The target was FK506-binding protein.

Target sequence: MGGLIIEDLQEGFGKEAVKGKEITVHYTGWLENGTKFDSSLDRRQPLTITLGVGQVIKGWDEGFGGMKEGGKRKLTIPSEMGYGAHGAGGVIPPHATLIFEVELLKVYE

Starting nanobody, numbered sequentially along the chain: EVQLVESGGGLVQTGDSLRLSCAASGSDFDKMILAWFRQAPGKQRELVARVEGYVLHIYADFAKVRFTISRDTAKQTVYLQMSSLRPEDTAVYYCAVELDGREYWGQGTQVTVSS

A model of the two together, with the target as the first chain:
């Protein structure tokens, strides 16, 4: 399960995201060709998840670890840690590499 | 304005599978938070599954193994695939959508699982 690329764009200073904690994030996701397929900013509503429990794709469950509130990351997620050979929703094609920019807004206890 | 039309309910037997569909009319399907709820006789309405964007899928404990929520953006449709159905899954299943802070509900589709 290799190929996840994590780039810290901005260091955070608050609480740290660890598996089992609830976190709130903003994100935007693109295909490699630059097509945006998803964004919490477009909905004007941040996303709240429990990290590390399979609520989200594997590249997210592994890509947020160690991130602190206020931090920003770029995640490049190979398809085997995303939506695999099947893609999703008619929008994410089979075998797609996904690019996300994510911002960690809040870590809950 | 969002209108929701559920289909796919019916009478099935224990162990069967069933797929529910919910067609959403209107614009902005990509911004919708999509969910299925159910209400059994004498019980409160409860979440079955919820999807936000393409990344977040939340399931009630009873649904985690046996049910899958998915979406098809071209058809503006959300699905609930149910497998290994049990009599306690008997309920009216409701499609629900949140868009711009507003909730929209379908009229529900009955699923009845006989022993």
């Amino acid at each position: 399960m290799g190929g996840l690329i994590i780039e810290d764009l901005q260091e955070g200073f608050g609480k740290e995201a660890v598996k089992g904690k609830e976190i709130t994030v903003h994100y935007t996701g693109w295909l490699e060709n630059g097509t945006k397929f998803d964004s919490s900013l477009d909905r004007r509503q941040p996303l709240t998840i429990t990290l590390g429990v399979g609520q989200v794709i594997k590249g997210w469950d592994e890509g947020f670890g160690g991130m602190k509130e206020g931090g920003k990351r770029k995640l490049t997620i190979p398809s085997e840690m995303g939506y695999g050979a099947h893609g999703a929703g008619g929008v994410i094609p089979p075998h797609a590499t996904l690019i996300f920019e994510v911002e960690l807004l809040k870590v809950y206890e | 304005e969002v209108q929701l039309v559920e289909s796919g309910g019916g009478l099935v037997q224990t162990g069967d599978s069933l797929r529910l569909s919910c067609a959403a009319s209107g614009s902005d399907f990509d911004k919708m938070i999509l969910a299925w709820f159910r209400q059994a006789p004498g019980k409160q309405r409860e979440l079955v599954a919820r999807v936000e964007g393409y990344v977040l899928h939340i399931y009630a404990d009873f649904a985690k193994v046996r049910f899958t929520i998915s979406r098809d953006t071209a058809k503006q449709t959300v699905y609930l695939q149910m497998s290994s159905l049990r009599p306690e899954d008997t309920a009216v299943y409701y499609c629900a959508v949140e868009l711009d802070g507003r909730e929209y509900w379908g009229q529900g589709t009955q699923v009845t699982v006989s022993s």

All structures and binding effects were computed rather than measured, and they may be mistaken.

## Round 1

With K31→E, V55→I and D100→Y, the binder was expected to bind more tightly. In CDR2, the longer I55 kept target Y27 and W60 and traded F100 for V56 and I57, perhaps filling this hydrophobic pocket better. In CDR3, Y100 lay against target R43 and R44, where aspartate had found no lasting partner. E31 in CDR1 met target D42 and R43 more fully than lysine had, despite sharing D42's charge. All three mutations entered the current lead.

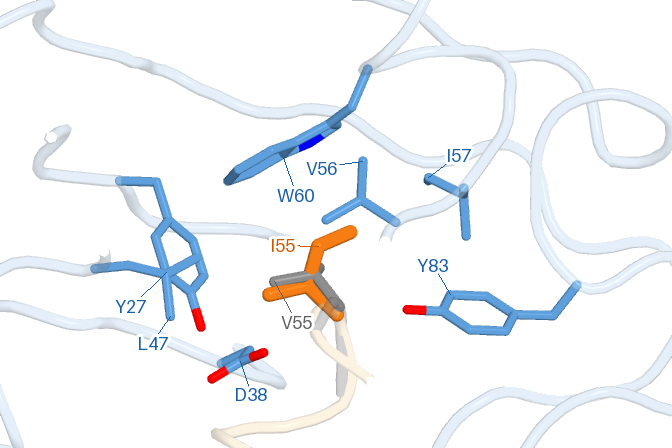
V55→I near target Y27, V56, I57 and W60, with the old side chain gray, the new one orange and target residues blue. Dashes in these pictures mark polar contacts in a single prediction; the discussion ignores those that don't recur across predictions.

## Round 2

For E31→K, E52→Y, I55→V and Y100→D, predicted affinity fell far below the current lead's, and the set was dropped. It undid the previous mutations and put a bulky ring at CDR2 position 52, where glutamate had rested on target L47. No reliable bound structure emerged to show which change mattered.

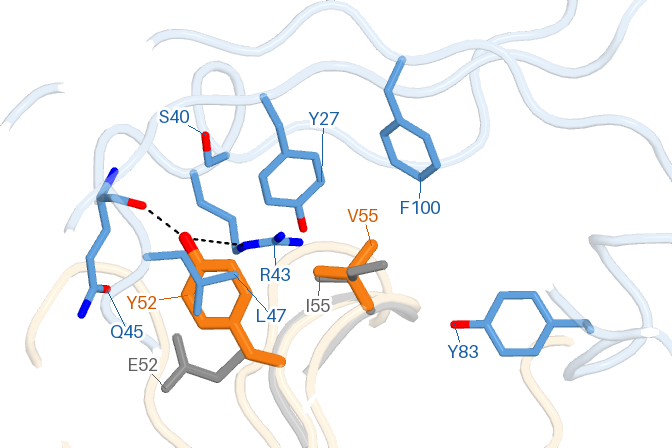
I55→V and E52→Y near target Y27, L47 and F100.

## Round 3

With E31→K and Y100→S in place, the binder underperformed the current lead in the predictions. K31 still touched target R43 but not D42, while the small S100 lost target R43 and R44. The missing ring was a plausible cause, since aromatic faces pair well with arginine, but it was not tested alone.

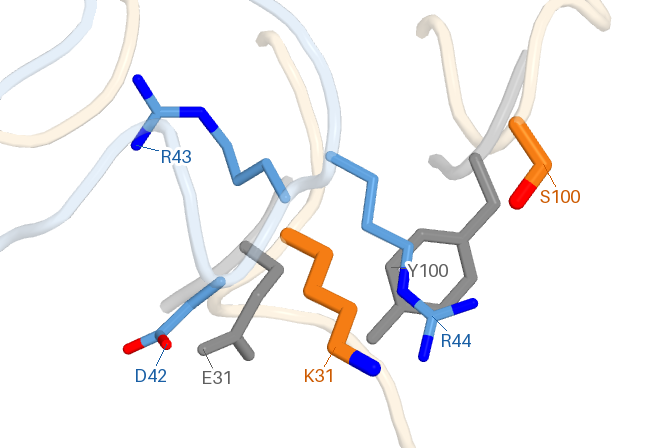
E31→K and Y100→S beside target D42, R43 and R44.

## Round 4

Taken together, Y54→Q and L56→F appeared to strongly disfavor modelled binding. In CDR2, Y54 had contacted target D38, V91 and I92, and L56 had sat among target L47, I49, Q55 and V56. The variant could not be placed with confidence, so lost packing at 54 and crowding at 56 remained guesses.

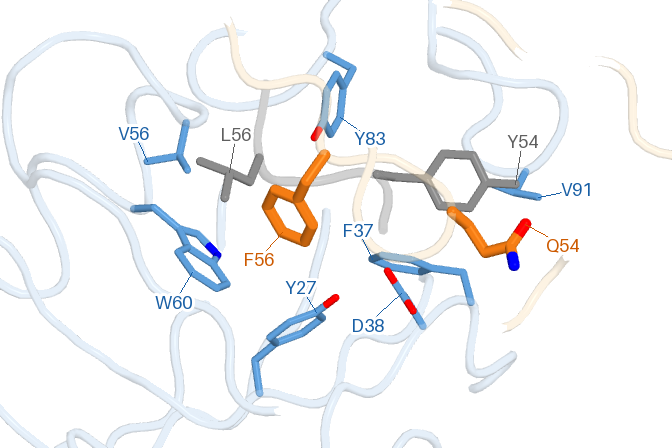
L56→F and Y54→Q with target D38, V56 and V91.

## Round 5

Introducing I33→M, I55→F, L56→F and Y100→N was predicted to lower binding sharply. I33 in CDR1 had only grazed target R43 and Q45, whereas the other three had been well engaged. Two adjacent phenylalanines may have been too bulky for the pocket and its rim, though the complex was too uncertain to tell.

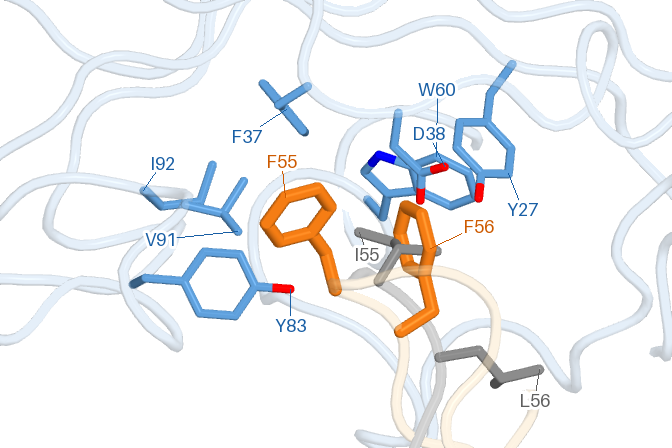
I55→F and L56→F near target Y27, W60 and Y83.

## Round 6

With E98→S and Y100→F, the binder was expected to bind about as tightly as the current lead, which was retained. In CDR3, S98 gave up a faint contact with target Q45. The binder's F100 met target R43 and R44 as tyrosine had, suggesting that the ring mattered more than its hydroxyl.

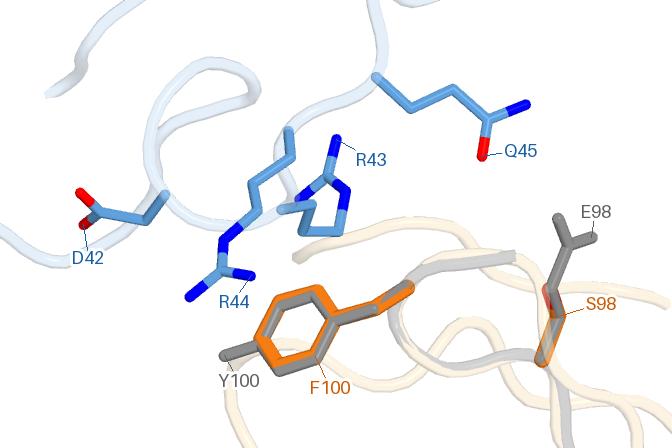
Y100→F and E98→S beside target R43, R44 and Q45.

## Round 7

For E31→T, I33→L, G53→Y and Y54→F, computed affinity was greatly diminished, and no dependable pose was found. G53 in CDR2 had lightly touched target Y27, D38 and R43. There may have been no room for tyrosine there, but the accompanying mutations obscured its role.

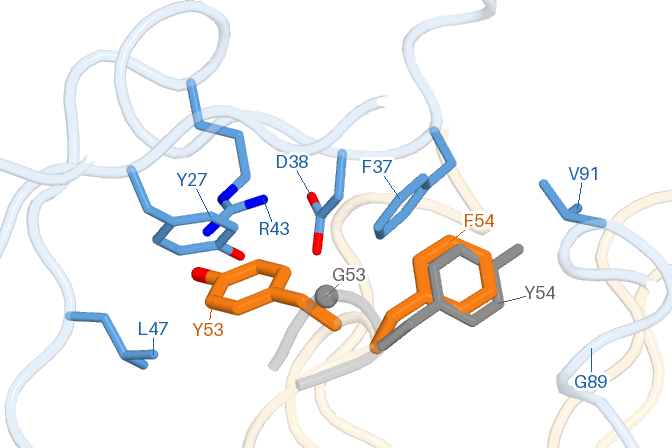
Y54→F and G53→Y near target Y27, D38, R43 and V91.

## Round 8

With I33→V, I55→T, L56→F and Y100→D in place, the binder was predicted to fall far short of the current lead. Its position on the target was unresolved. Threonine would have brought a hydroxyl into the hydrophobic pocket, and aspartate removed the ring beside the target's arginines, both plausible costs.

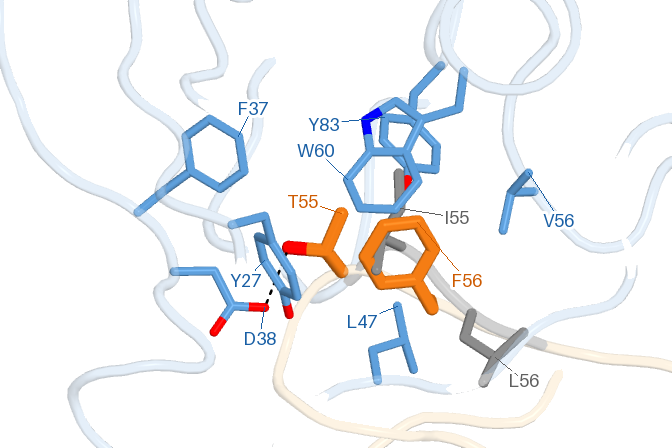
I55→T and L56→F with target Y27, L47, V56 and W60.

## Round 9

Taken together, I33→N, Y54→F, L56→H and H57→F appeared to favor modelled binding, and all were carried forward. H56 kept leucine's neighbors and added a hydrogen bond to target Q55, one possible source of the gain. F54 lost contact with target I92 but retained its backbone hydrogen bonds to D38 and Y83. F57, also in CDR2, preserved the backbone pairing with target Q55, while N33 only brushed target R43 and Q45, like its predecessor.

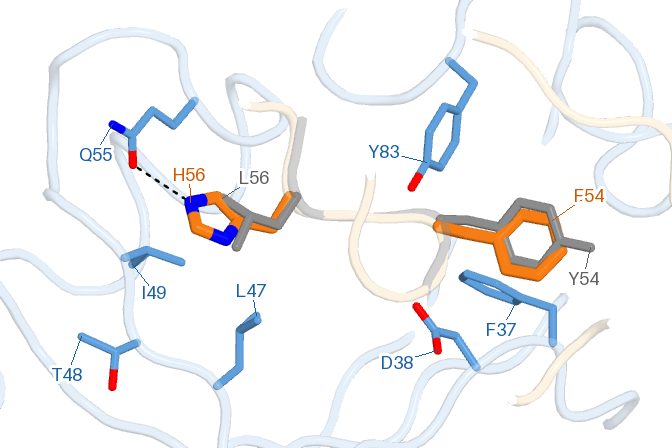
Y54→F and L56→H near target D38, L47, Q55 and Y83.

## Round 10

Introducing E31→F, F54→E, I55→V and F57→K was predicted to weaken binding greatly, and it left no trustworthy complex. Glutamate at 54 would have replaced a ring with a negative charge near target D38 and the nonpolar V91. That looked like a poor match, although any of the four could have contributed.

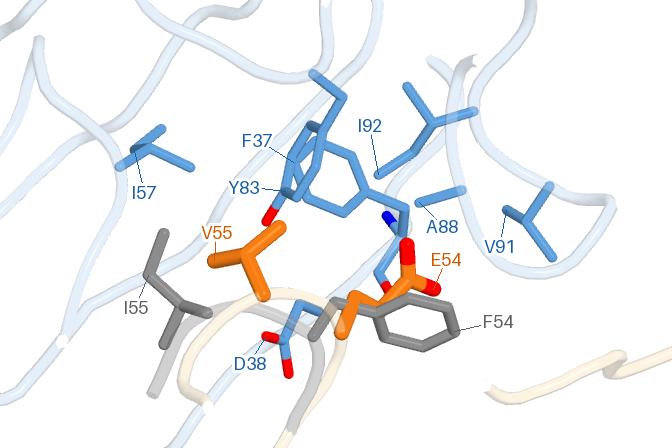
I55→V and F54→E, laid onto the current lead's pose, near target D38, I57 and V91.

## Round 11

With N33→Y, F54→N, I55→T and Y100→E, the binder was expected to bind far less tightly. I55 had been surrounded by target Y27, V56, I57, W60 and F100. Making both it and its neighbor at 54 smaller and polar probably sacrificed hydrophobic burial, though the new contacts could not be established.

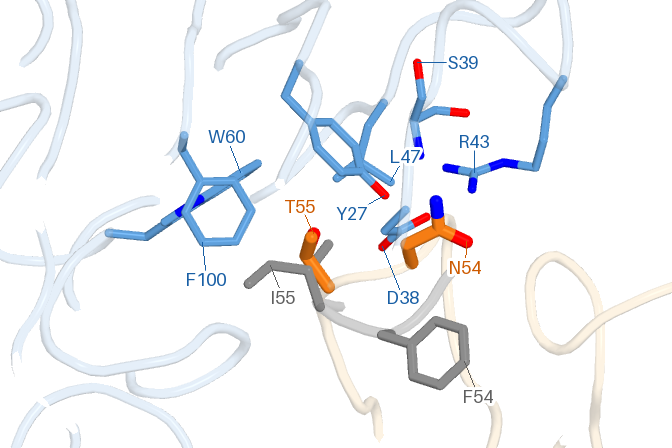
I55→T and F54→N, superimposed on the current lead's pose, with target Y27, D38, W60 and F100.

## Round 12

For I58→V and R102→K, predicted affinity improved, and both joined the current lead. V58 in CDR2 just reached target Q55, where isoleucine had made no stable contact, and position 102 in CDR3 remained unengaged. Elsewhere, hydrogen bonds appeared from binder N33 to target R43 and from binder E98 to target Q45. The effect may have been indirect, as the mutated residues' own contacts explained little.

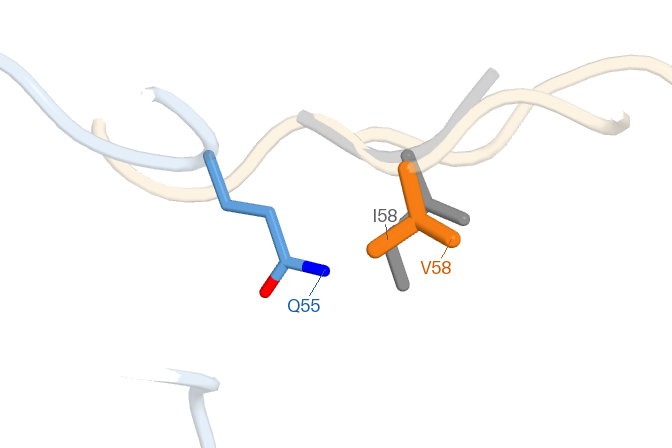
I58→V beside target Q55.

## Round 13

With E31→R, I55→Q, V58→R and Y100→F in place, the binder trailed the current lead badly in the predictions and had no well-defined pose. Y100→F had seemed tolerable in round 6. Likelier problems were a polar glutamine in the hydrophobic pocket or added positive charge, particularly at position 31 near target R43.

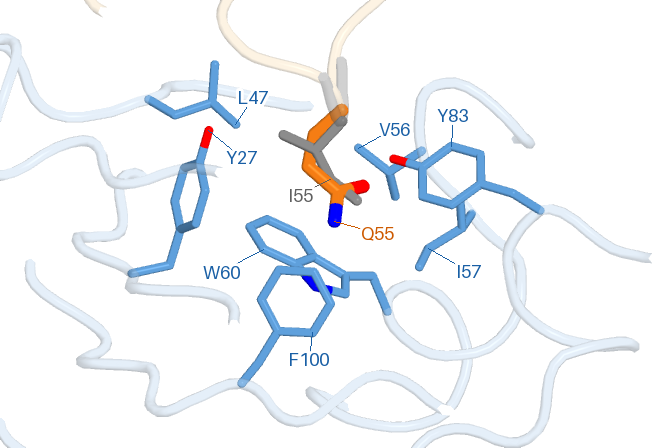
I55→Q among target Y27, V56, I57, W60 and F100.

## Round 14

Taken as a pair, H56→L and F57→H appeared to disfavor computed binding. L56 still touched target L47, I49 and Q55, but lost V56 and the hydrogen bond to Q55. Position 57 kept its backbone bond with either side chain, which pointed to histidine at 56 as the useful feature without proving it.

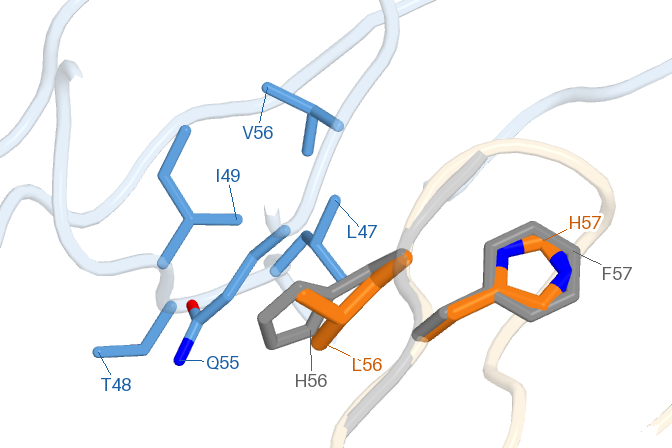
H56→L and F57→H near target L47, I49, Q55 and V56.

## Round 15

Introducing D30→E and F54→L was predicted to lower binding. Neither residue at CDR1 position 30 engaged the target consistently. L54 held the backbone hydrogen bonds but lost the ring's packing against target F37, D38, G89, V91 and I92, suggesting that leucine covered this patch less well than a broad aromatic face.

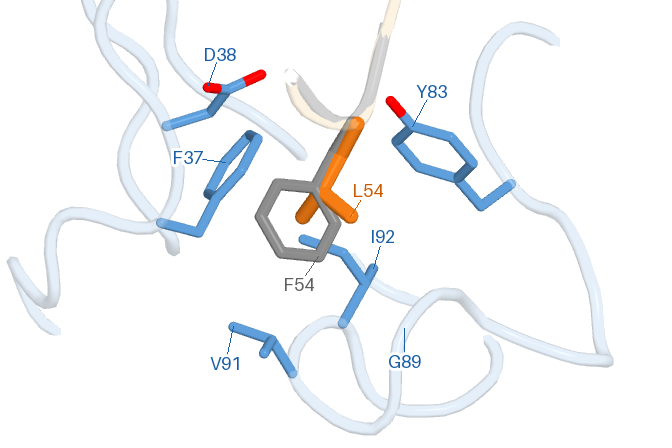
F54→L with target F37, D38, G89, V91 and I92.

## Round 16

With F57→Y and Y100→A, the binder was expected to bind much less tightly. Y57 maintained the backbone bond to target Q55, but A100 no longer reached target R43 and R44. Binder N33 also lost its hydrogen bond to R43, and binder E31 its contact with target D42. The ring at 100 may therefore have steadied this whole patch.

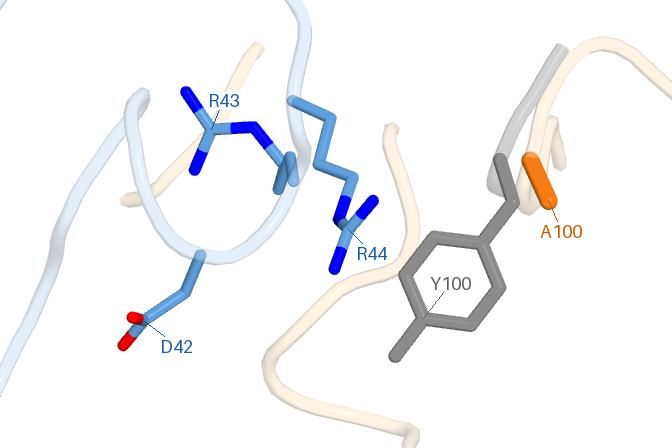
Y100→A beside target D42, R43 and R44.

## Round 17

For E52→F, G53→Y and E98→N, computed affinity dropped steeply, with no credible bound arrangement. E52 had leaned on target L47, and E98 had hydrogen-bonded to target Q45. As in rounds 2 and 7, large rings at 52 or 53 may have kept CDR2 from seating.

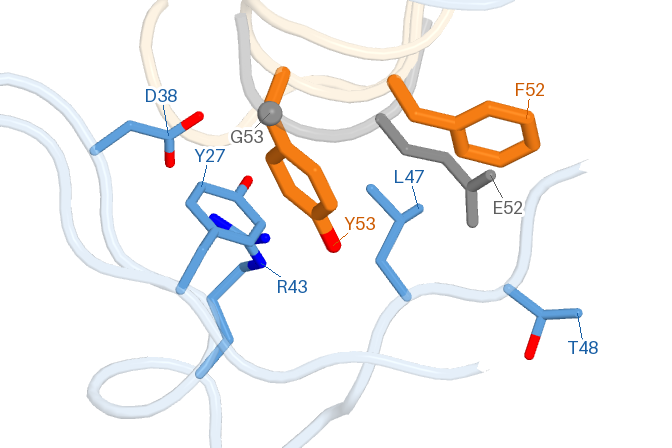
G53→Y and E52→F near target Y27, D38, R43 and L47.

## Round 18

With N33→I, F54→Y, H56→G and Y100→D in place, the binder was predicted to lag far behind the current lead, and its placement was uncertain. Three mutations restored starting residues, while glycine removed the side chain at 56. Losing the groups that had engaged target R43, R44 and Q55 probably added up.

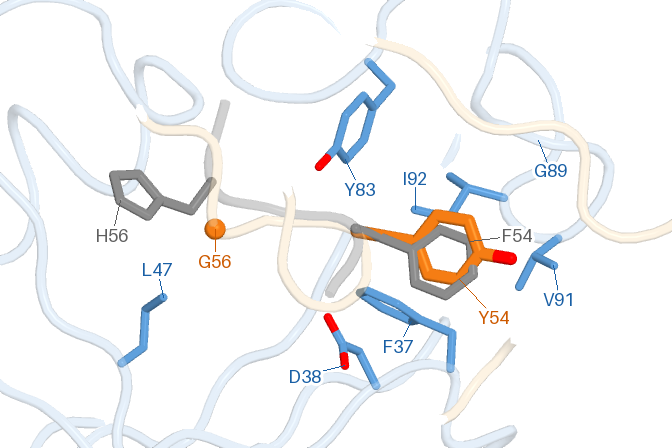
F54→Y and H56→G with target F37, D38, L47 and V91.

## Round 19

Taken together, E52→P and V58→A appeared strongly unfavorable for modelled binding. V58 had only skimmed target Q55, whereas E52 had rested against target L47. Proline restricts the backbone and may have distorted CDR2, but no reliable structure was available to confirm this.

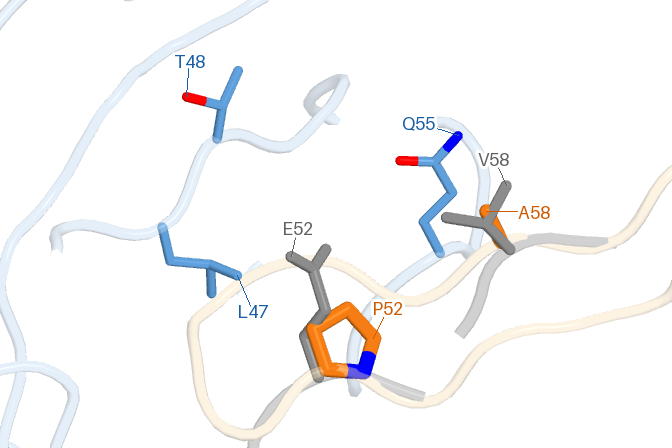
E52→P and V58→A, overlaid on the current lead's pose, near target L47, T48 and Q55.

## The final design

The best design came from round 12 and was predicted to bind far better than the start. It carried K31→E, I33→N, Y54→F, V55→I, L56→H, H57→F, I58→V, D100→Y and R102→K.

Final sequence: EVQLVESGGGLVQTGDSLRLSCAASGSDFDEMNLAWFRQAPGKQRELVARVEGFIHFVYADFAKVRFTISRDTAKQTVYLQMSSLRPEDTAVYYCAVELYGKEYWGQGTQVTVSS

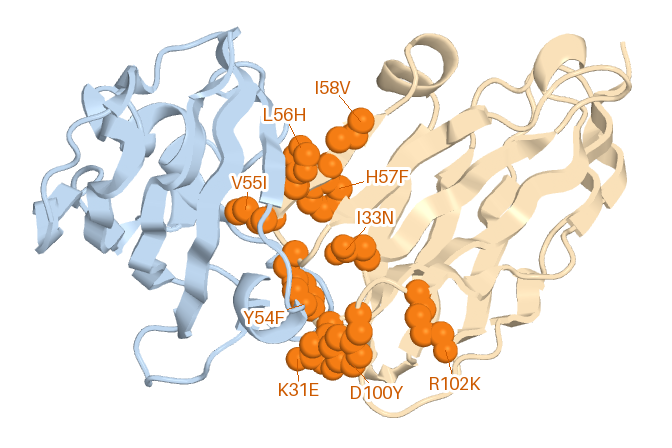
The final complex, with the target pale blue, the binder pale orange and side chains that differ from the start as orange spheres.

## What the target wanted

The predictions favored an interface centered on CDR2: an aromatic ring at 54 against target F37, V91 and I92, isoleucine at 55 in the pocket lined by target Y27 and W60, and histidine at 56 to combine packing with a hydrogen bond to target Q55. Binder positions 54 and 57 supplied backbone hydrogen bonds, as did framework T73 to target G89. They also favored tyrosine or phenylalanine at binder position 100 against target R43 and R44, supported by the binder's polar E31, N33 and E98.

Predicted binding suffered in variants with nonaromatic residues at 54 or 100, polar residues at 55, phenylalanine at 55 or 56, aromatic rings at 52 or 53, or proline at 52. These mutations always came with others, so each is a choice to be wary of rather than a proven cause.